Interviewer: The target is a SnoaL-like protein from Herbihabitans rhizosphaerae, possibly just one domain of it.

Target sequence: MTAVRPPSPASAAPEERYLARWAVAWATGDAERCLAGHAATMAGEHTRYVQPLFHAARGERGLRTVGKLFALIPDLTAEIERWAVADGFAFVEFTLRGHLGGRPVAVRAVDRMTLDGEPLVERENYCDPLPVVLAVLVRPRVWPLLVRHRVRITPRPRR

Starting minibinder sequence: MRRSQNAEALRDILRYFRRQERLRSRFIENGDPDDALFELARYYAYQYRQAREYLEQLVEQQS

A model of the two together, with the target as the first chain:
Amino acid sequence: MTAVRPPSPASAAPEERYLARWAVAWATGDAERCLAGHAATMAGEHTRYVQPLFHAARGERGLRTVGKLFALIPDLTAEIERWAVADGFAFVEFTLRGHLGGRPVAVRAVDRMTLDGEPLVERENYCDPLPVVLAVLVRPRVWPLLVRHRVRITPRPRR
Amino acid sequence: MRRSQNAEALRDILRYFRRQERLRSRFIENGDPDDALFELARYYAYQYRQAREYLEQLVEQQS
């Protein structure tokens, strides 16, 4: 069996075209290029990002929350494990990979997207943050980065 | 993507949420209630349950 079928940028399904752009952004391994790619997929400044550990935020502020991940893991990429689309929705299960304080980390996650055609209206991320939290706890050299980038975790973030 | 492949992918994603919910429940069962990681686990067990229930409805609608 070959690897999972990648979402096609030429698909007649707009939800699949969104996922193709999502995949391209996450494959860059570069904060600026990844965030620029995600910015290009937003329906507008009202686009809402919901994620563990941080309050939900809209537009540029929501993307800055993702930027905090790159401050800690500069080479972060995502690899699609599987994906599904429906009318107005996309789901992608993926693995985030990179290096935290020079050590490899991997986190399995799911994004649930609400789309207006192809553009993104809302993205809710579901992940187990525990592997990353534990990796940070045992690497004191990373702790100044948490302070510098104002990475404040919240046990019950507002959605 | 073919309809059957899409439904299979949804069921596999549902398994991810079920697994995460179970893992968080085990951590809570064995954890120290005053630990910051305990609060994190409790919050996410709730979130994974909500997501699981939602996906179960979608999978039923796809069948």

Designer: All structures and binding effects here are computed rather than measured, and the predictions may be mistaken.

Interviewer: What happens with the binder edit Leu55 to Glu?

Designer: It is strongly disfavored by the calculation. Leu55, on the binder's second helix, rests against Phe91 on a target strand, and with glutamate the complex cannot be modelled reliably. Burying a charge against an aromatic ring is probably too costly. The starting design remains the incumbent, the best so far.

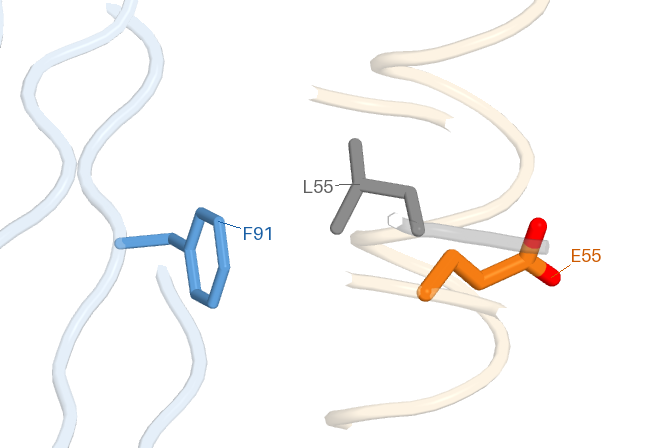
Leu55 to Glu beside the target's Phe91, with the old side chain gray, the new one orange and target residues blue. Each close-up shows one of several predicted models, with close polar atoms joined by dashes; a bond that most other predictions lack is treated as absent in the text.

Interviewer: And Leu37 to Phe, on the same helix?

Designer: Computed binding is essentially unchanged. Either side chain lies against Leu130 on a target helix, though the binder's Tyr48 loses a hydrogen bond to the backbone of target Asp128. The ring seems to fit without adding anything, and the incumbent stays.

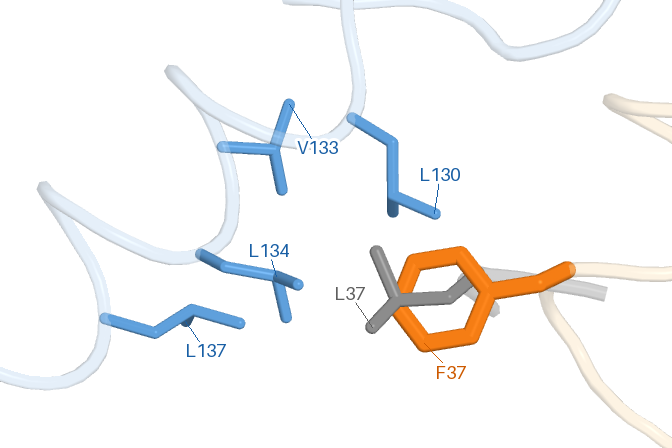
Leu37 to Phe, with target residues Leu130, Val133, Leu134 and Leu137.

Interviewer: What about Tyr54 to Met?

Designer: The modelled interaction gets stronger, making this the incumbent. Methionine keeps tyrosine's contacts with the target's Phe91 and Arg112 and also reaches Phe89. The binder's Leu58 now meets target Ala86, while a few contacts elsewhere lapse. A flexible nonpolar chain may settle between these aromatic residues more easily than a rigid ring.

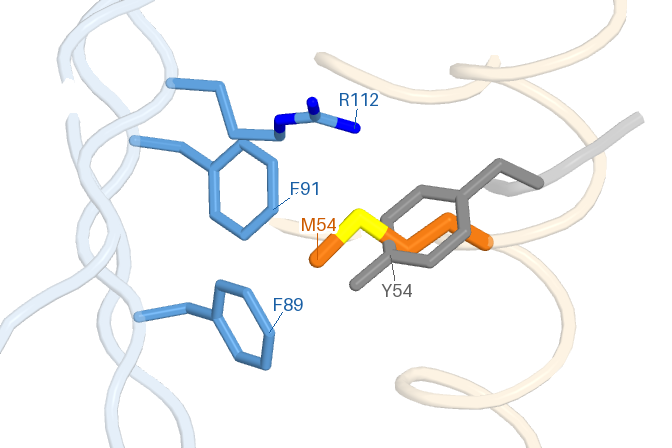
Tyr54 to Met, with the target's Phe89, Phe91 and Arg112.

Interviewer: Suppose a design combines Tyr16 to Asp, Glu39 to Ala and Met54 back to Tyr.

Designer: It is predicted to bind far worse and is dropped. No dependable arrangement emerges. In the incumbent, Tyr16 on the first helix covers the target's Glu93 and Val110, and Glu39 forms a salt bridge with target Arg156. Aspartate could repel Glu93, alanine cannot make that bridge, and the favored methionine is gone, so the blame cannot be assigned to one edit.

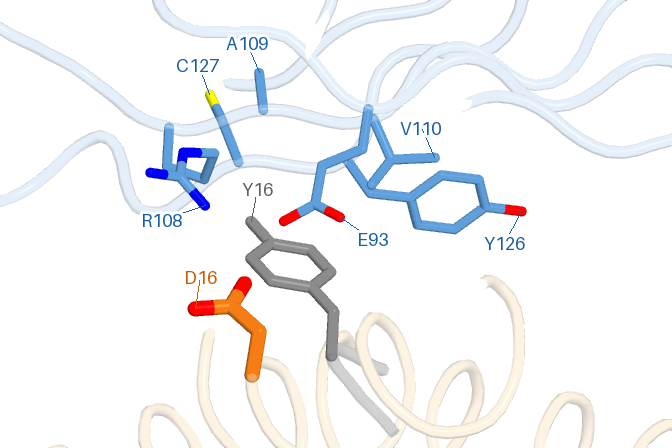
Tyr16 to Asp, with target residues including Glu93, Arg108 and Val110.

Interviewer: How does Leu37 to Glu fare?

Designer: Computed binding holds about level, so the incumbent stands. Glutamate only grazes the target's Leu130, while the binder's Tyr43 and Gln47 gain hydrogen bonds to the target's tail. Since both a ring and a charge are tolerated, position 37 appears undemanding.

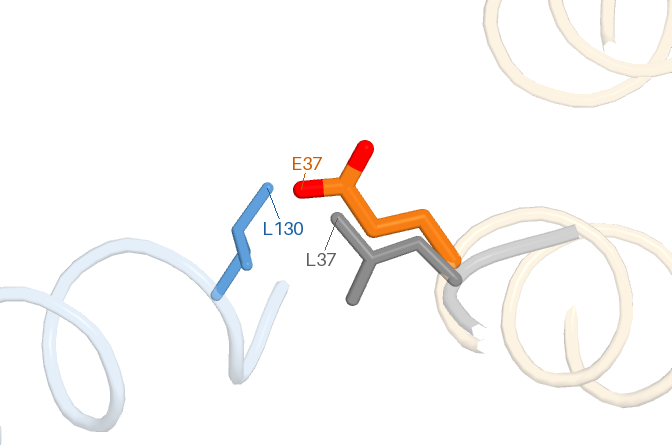
Leu37 to Glu next to the target's Leu130.

Interviewer: What does Phe17 to Pro do?

Designer: It is predicted to destabilize the complex severely, and it is discarded. Phe17 sits against the target's Val110 and Tyr126, and with proline the binder has no trustworthy placement. Proline removes that ring and lacks the backbone NH a helix needs, so both packing and fold may suffer.

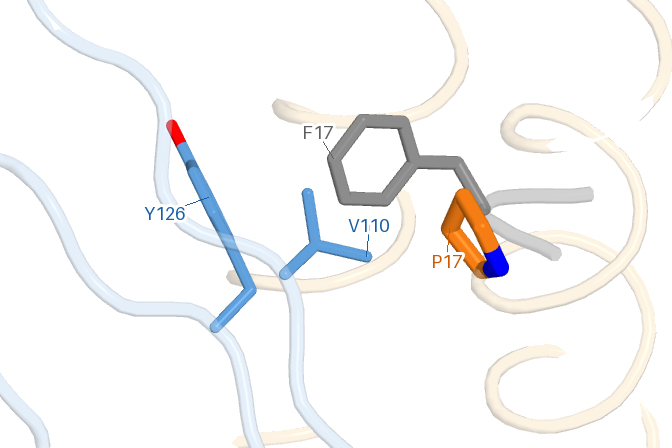
Phe17 to Pro, with the target's Val110 and Tyr126.

Interviewer: Take Arg2 to His, Ala9 to Met and Ile13 to Asp together.

Designer: Computed binding goes down sharply, and the incumbent stays. Before the edits, the binder's Arg2 pairs with target Glu16, Ala9 skims the target strand from Arg82 to Ala84, and Ile13 nestles against target Arg82, Phe91 and Val110. Afterward the model is too uncertain to interpret. A charge in that largely nonpolar site is a plausible cause, but it is not tested alone.

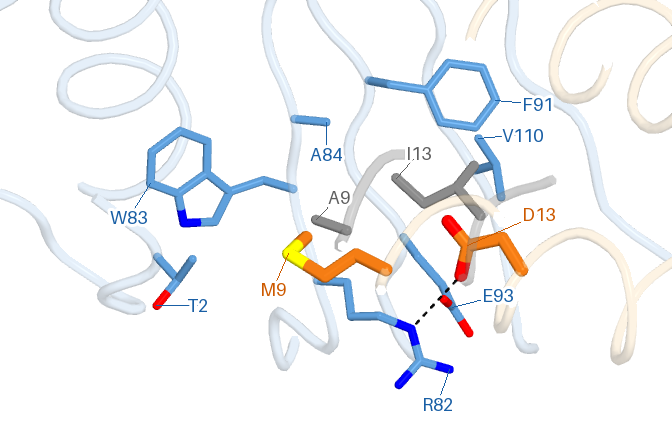
Ile13 to Asp and Ala9 to Met, with target residues including Arg82, Trp83, Phe91 and Val110.

Interviewer: And Leu40 to Ile?

Designer: The calculation favors it, and it becomes the incumbent. Both isomers touch Pro155 in the target's tail. The difference lies with their binder neighbors: Tyr43 gains a hydrogen bond to the backbone of target Pro157, and Tyr44 to that of Pro155. Branching closer to the backbone may help seat the tail along the second helix.

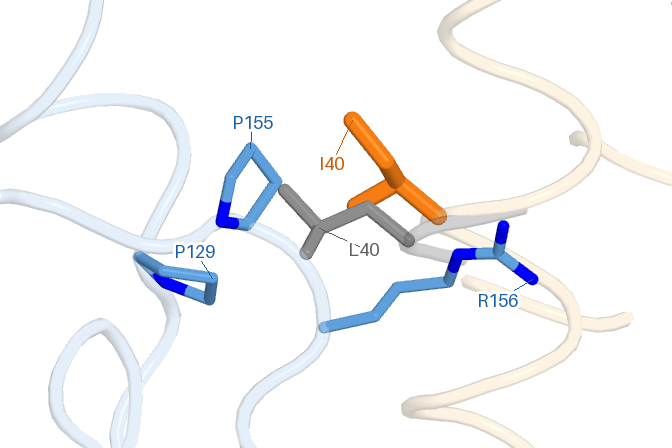
Leu40 to Ile, with the target's Pro129, Pro155 and Arg156.

Interviewer: What comes of Arg2 to Ser with Glu39 to Ile?

Designer: The modelled interaction gets weaker, and neither edit is kept. Arg2 lies against the target's Arg5 and Glu39 brushes its Arg156, whereas neither replacement holds a lasting contact. The tail hydrogen bonds just gained also disappear, which may outweigh any relief from separating two positive charges.

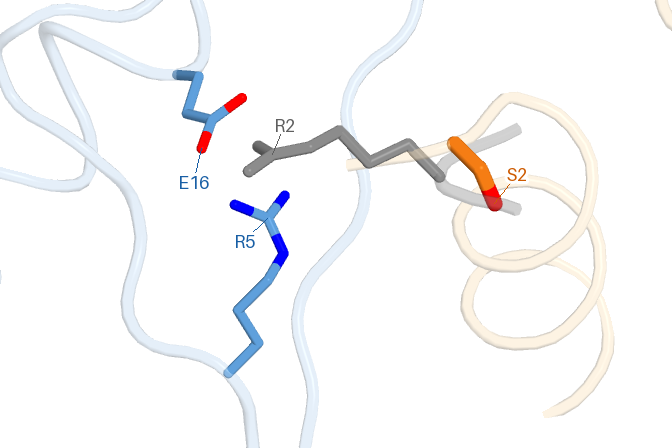
Arg2 to Ser, with the target's Arg5 and Glu16.

Interviewer: How about Ala9 to Val with Gln62 to Leu?

Designer: That pair is predicted to bind much worse and is set aside, with no credible binding geometry. Ala9 only lightly touches the target's Arg82, Trp83 and Ala84, as Gln62 does its Ala86, so lost contacts explain little. Position 9 may lack room, which would also fit the earlier methionine, but neither enlargement comes alone.

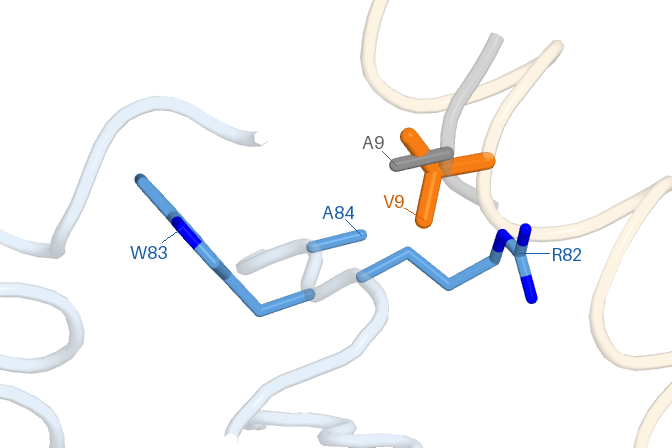
Ala9 to Val, with the target's Arg82, Trp83 and Ala84.

Interviewer: What is the effect of Tyr43 to His?

Designer: Computed binding goes down, so tyrosine stays in the incumbent. Histidine still lies along the target's Arg156 and Pro157 but misses the hydrogen bond to the Pro157 backbone, and the binder's Gln47 loses its bond to target Arg159. In this setting, the shorter ring seems to hold the tail less well.

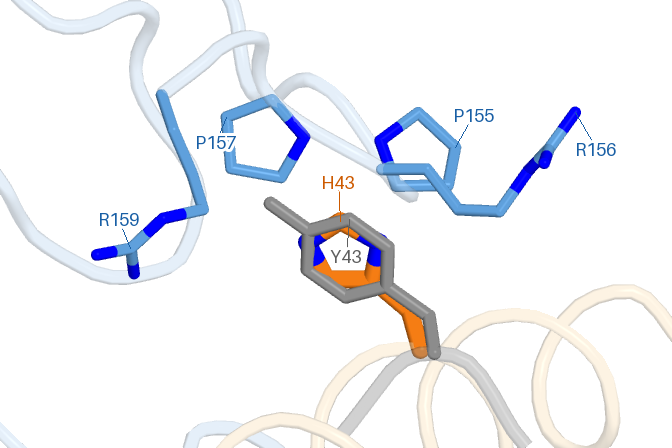
Tyr43 to His, with the target's Pro155, Arg156, Pro157 and Arg159.

Interviewer: And Leu55 to Met?

Designer: It is disfavored by the calculation and not adopted. Methionine retains the contact with the target's Phe91, but the binder's Tyr43, Tyr44 and Gln47 lose their hydrogen bonds to the tail. Nothing local accounts for those distant losses.

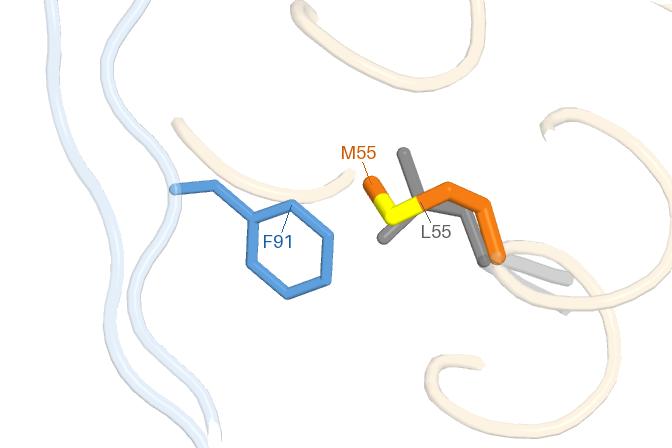
Leu55 to Met beside the target's Phe91.

Interviewer: Consider Phe27 to Arg, Tyr44 to Thr and Tyr48 to Phe in one design.

Designer: Together they are predicted to stabilize the complex, giving a new incumbent. Arg27, on the first helix, reaches the target's Leu130, where phenylalanine has no stable contact. Thr44 keeps target Pro129 but gives up Pro52 and the hydrogen bond to Pro155. Phe48 stays against target Tyr126 and trades a hydrogen bond to the Cys127 backbone for nonpolar contact there. The binder's Ile40 also meets target Leu53. Closer packing may repay the lost bonds, though no single edit can be credited.

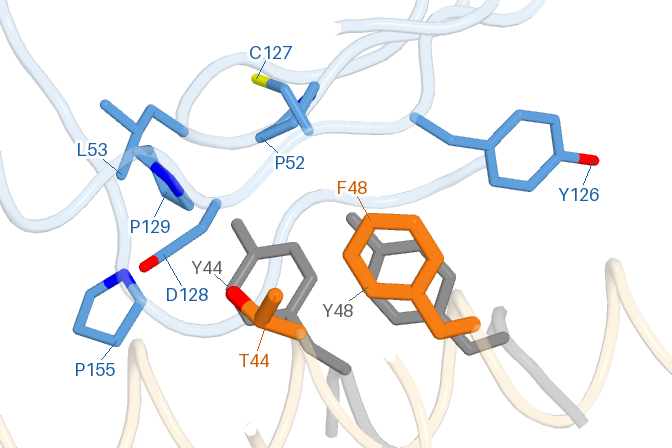
Tyr44 to Thr and Tyr48 to Phe, with target residues including Pro52, Tyr126, Cys127 and Pro129.

Interviewer: What if Ala36 to Tyr accompanies Tyr43 to His?

Designer: Computed binding hardly moves, and the incumbent is retained. In the binder's loop, Ala36 just reaches the target's Pro155, while tyrosine leans on it and hydrogen bonds to the backbone of target Ile153. His43 keeps contact with Pro157 but loses that backbone bond. The gain and loss may cancel.

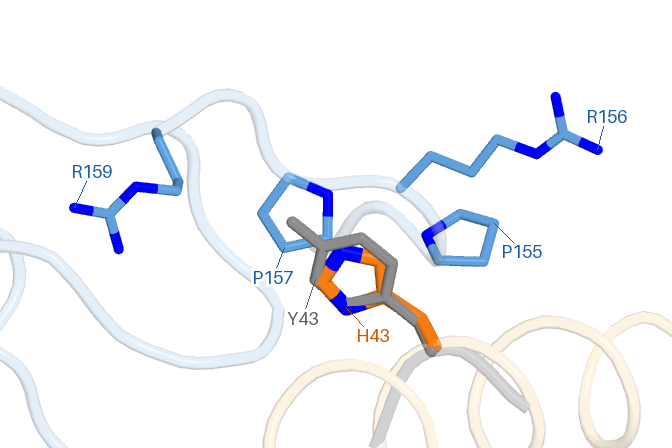
Tyr43 to His, with the target's tail residues Pro155, Arg156, Pro157 and Arg159.

Interviewer: What about Gln61 to Arg?

Designer: The modelled interaction is much the same, so the edit is not kept. Near the end of the second helix, neither side chain engages the target consistently, and the added charge presumably faces solvent.

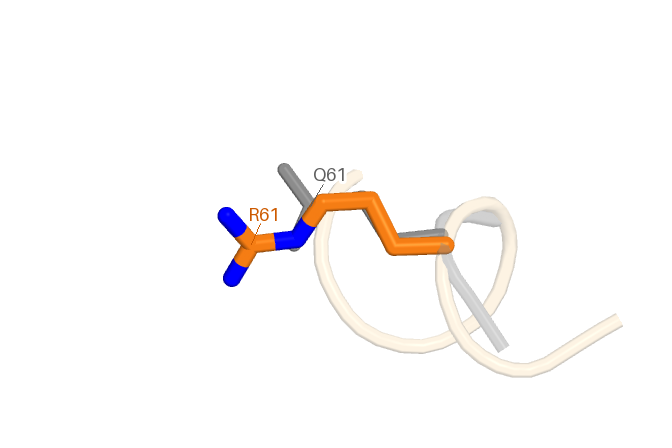
Leaving no target residue close enough to draw, this view shows Gln61 to Arg.

Interviewer: How does Leu55 to Met do in the present incumbent?

Designer: This time it is predicted to bind about equally well, and leucine stays. Methionine again meets the target's Phe91, now with no tail hydrogen bonds lost. Its earlier penalty apparently depends on the surrounding sequence, but it offers no advantage in either setting.

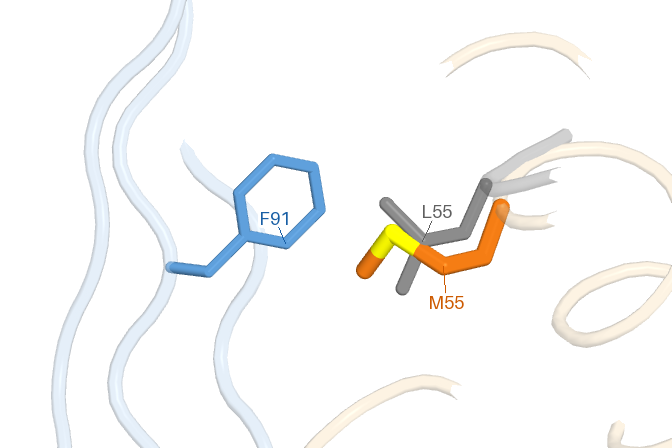
Leu55 to Met, with the target's Phe91.

Interviewer: And the combination of Ile13 to Glu, Tyr16 to Glu and Tyr43 to Leu?

Designer: The calculation disfavors it heavily, and the incumbent holds. No convincing complex forms. Ile13 normally contacts the target's Arg82 and Val110, while Tyr16 spans target Glu93, Arg108 and Val110 and bonds to the Arg108 backbone. Leucine also cannot supply Tyr43's hydrogen bond. As with the aspartates, acids at 13 and 16 probably suit this surface poorly despite the nearby arginines, though none is isolated.

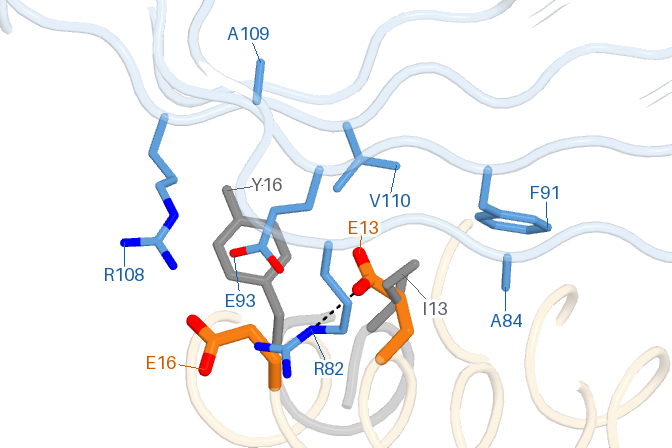
Tyr16 to Glu and Ile13 to Glu, with target residues including Arg82, Glu93, Arg108 and Val110.

Interviewer: What happens with Glu39 to Pro plus Tyr43 to His?

Designer: Computed binding goes up, and this design becomes the incumbent. Pro39 keeps contact with the target's Pro155 but surrenders the salt bridge to Arg156, and His43 touches Pro157 without a hydrogen bond. The binder's Met1 meets target Trp83 and its Arg2 leaves target Arg5, but those shifts also occur in neutral designs. The contacts therefore do not explain the gain. Proline may suit the start of a helix, though it is never tried alone.

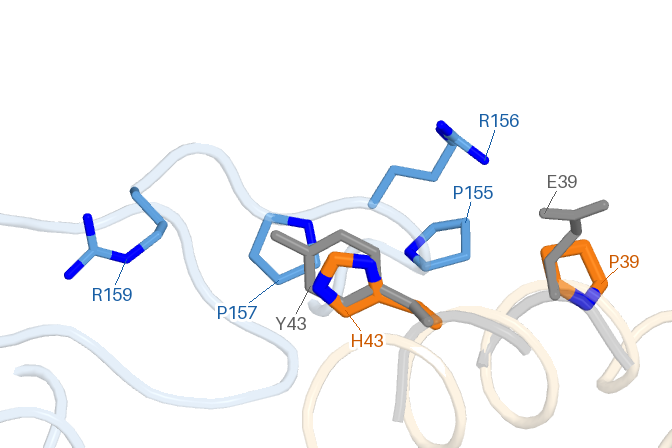
Tyr43 to His and Glu39 to Pro, with the target's Pro155, Arg156, Pro157 and Arg159.

Interviewer: How about Gln20 to Arg, Arg24 to Tyr and Pro39 to Tyr?

Designer: The set is predicted to destabilize the complex and is not kept. Arg20 forms a salt bridge with the target's Asp128, which glutamine only skims. Tyr24 exchanges its own bridge to Asp128 for a hydrogen bond and adds contact with target Leu130, while Tyr39 still meets Pro155. The binder's Arg27 loses its bridge to Asp128, and Leu10 loses target Phe91. The rearranged charges or the missing proline could be responsible.

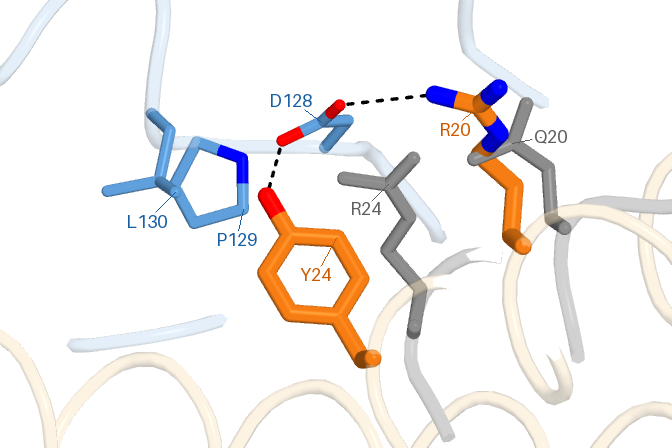
Arg24 to Tyr and Gln20 to Arg, with the target's Asp128, Pro129 and Leu130.

Interviewer: Which design comes out best overall?

Designer: The one carrying Phe27 to Arg, Glu39 to Pro, Leu40 to Ile, Tyr43 to His, Tyr44 to Thr, Tyr48 to Phe and Tyr54 to Met. It is predicted to bind far better than the start, with a confidently modelled interface.

Its sequence is: MRRSQNAEALRDILRYFRRQERLRSRRIENGDPDDALFPIARHTAYQFRQAREMLEQLVEQQS

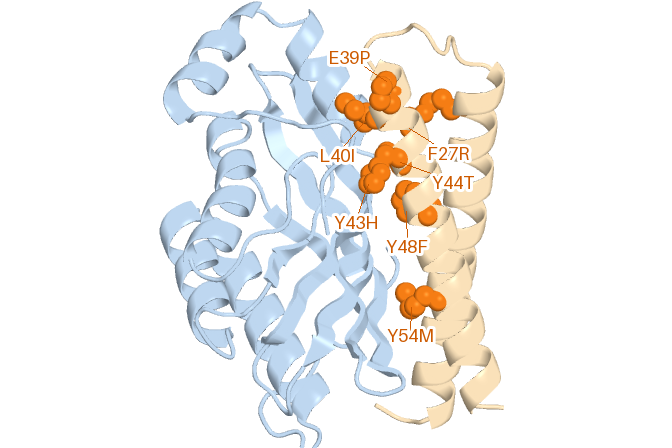
The whole final complex, with the target pale blue, the binder pale orange and side chains that differ from the start as orange spheres.

Interviewer: So what does this target want from a binder?

Designer: The predictions favor nonpolar coverage of its strands. The binder's Leu10, Ile13, Met54, Leu55 and Leu58 surround target Phe91, with methionine preferred to tyrosine at 54. Binder aromatics at 16, 17 and 48 cover target Val110 and Tyr126. Alongside, the binder's Asp12 pairs with target Arg82, and its Arg24 and Arg27 with target Asp128.

Near the target's Pro129 and tail, the calculation favors isoleucine at binder position 40 and, within their combinations, Thr44, Pro39 and His43. Hydrogen bonds there can be given up without a net predicted loss. Binder positions 37 and 61 look tolerant.

The clearest things to avoid in the binder are glutamate at 55 and proline at 17. On the less direct evidence of combined edits, the predictions also favor keeping acids out of 13 and 16 and keeping position 9 small.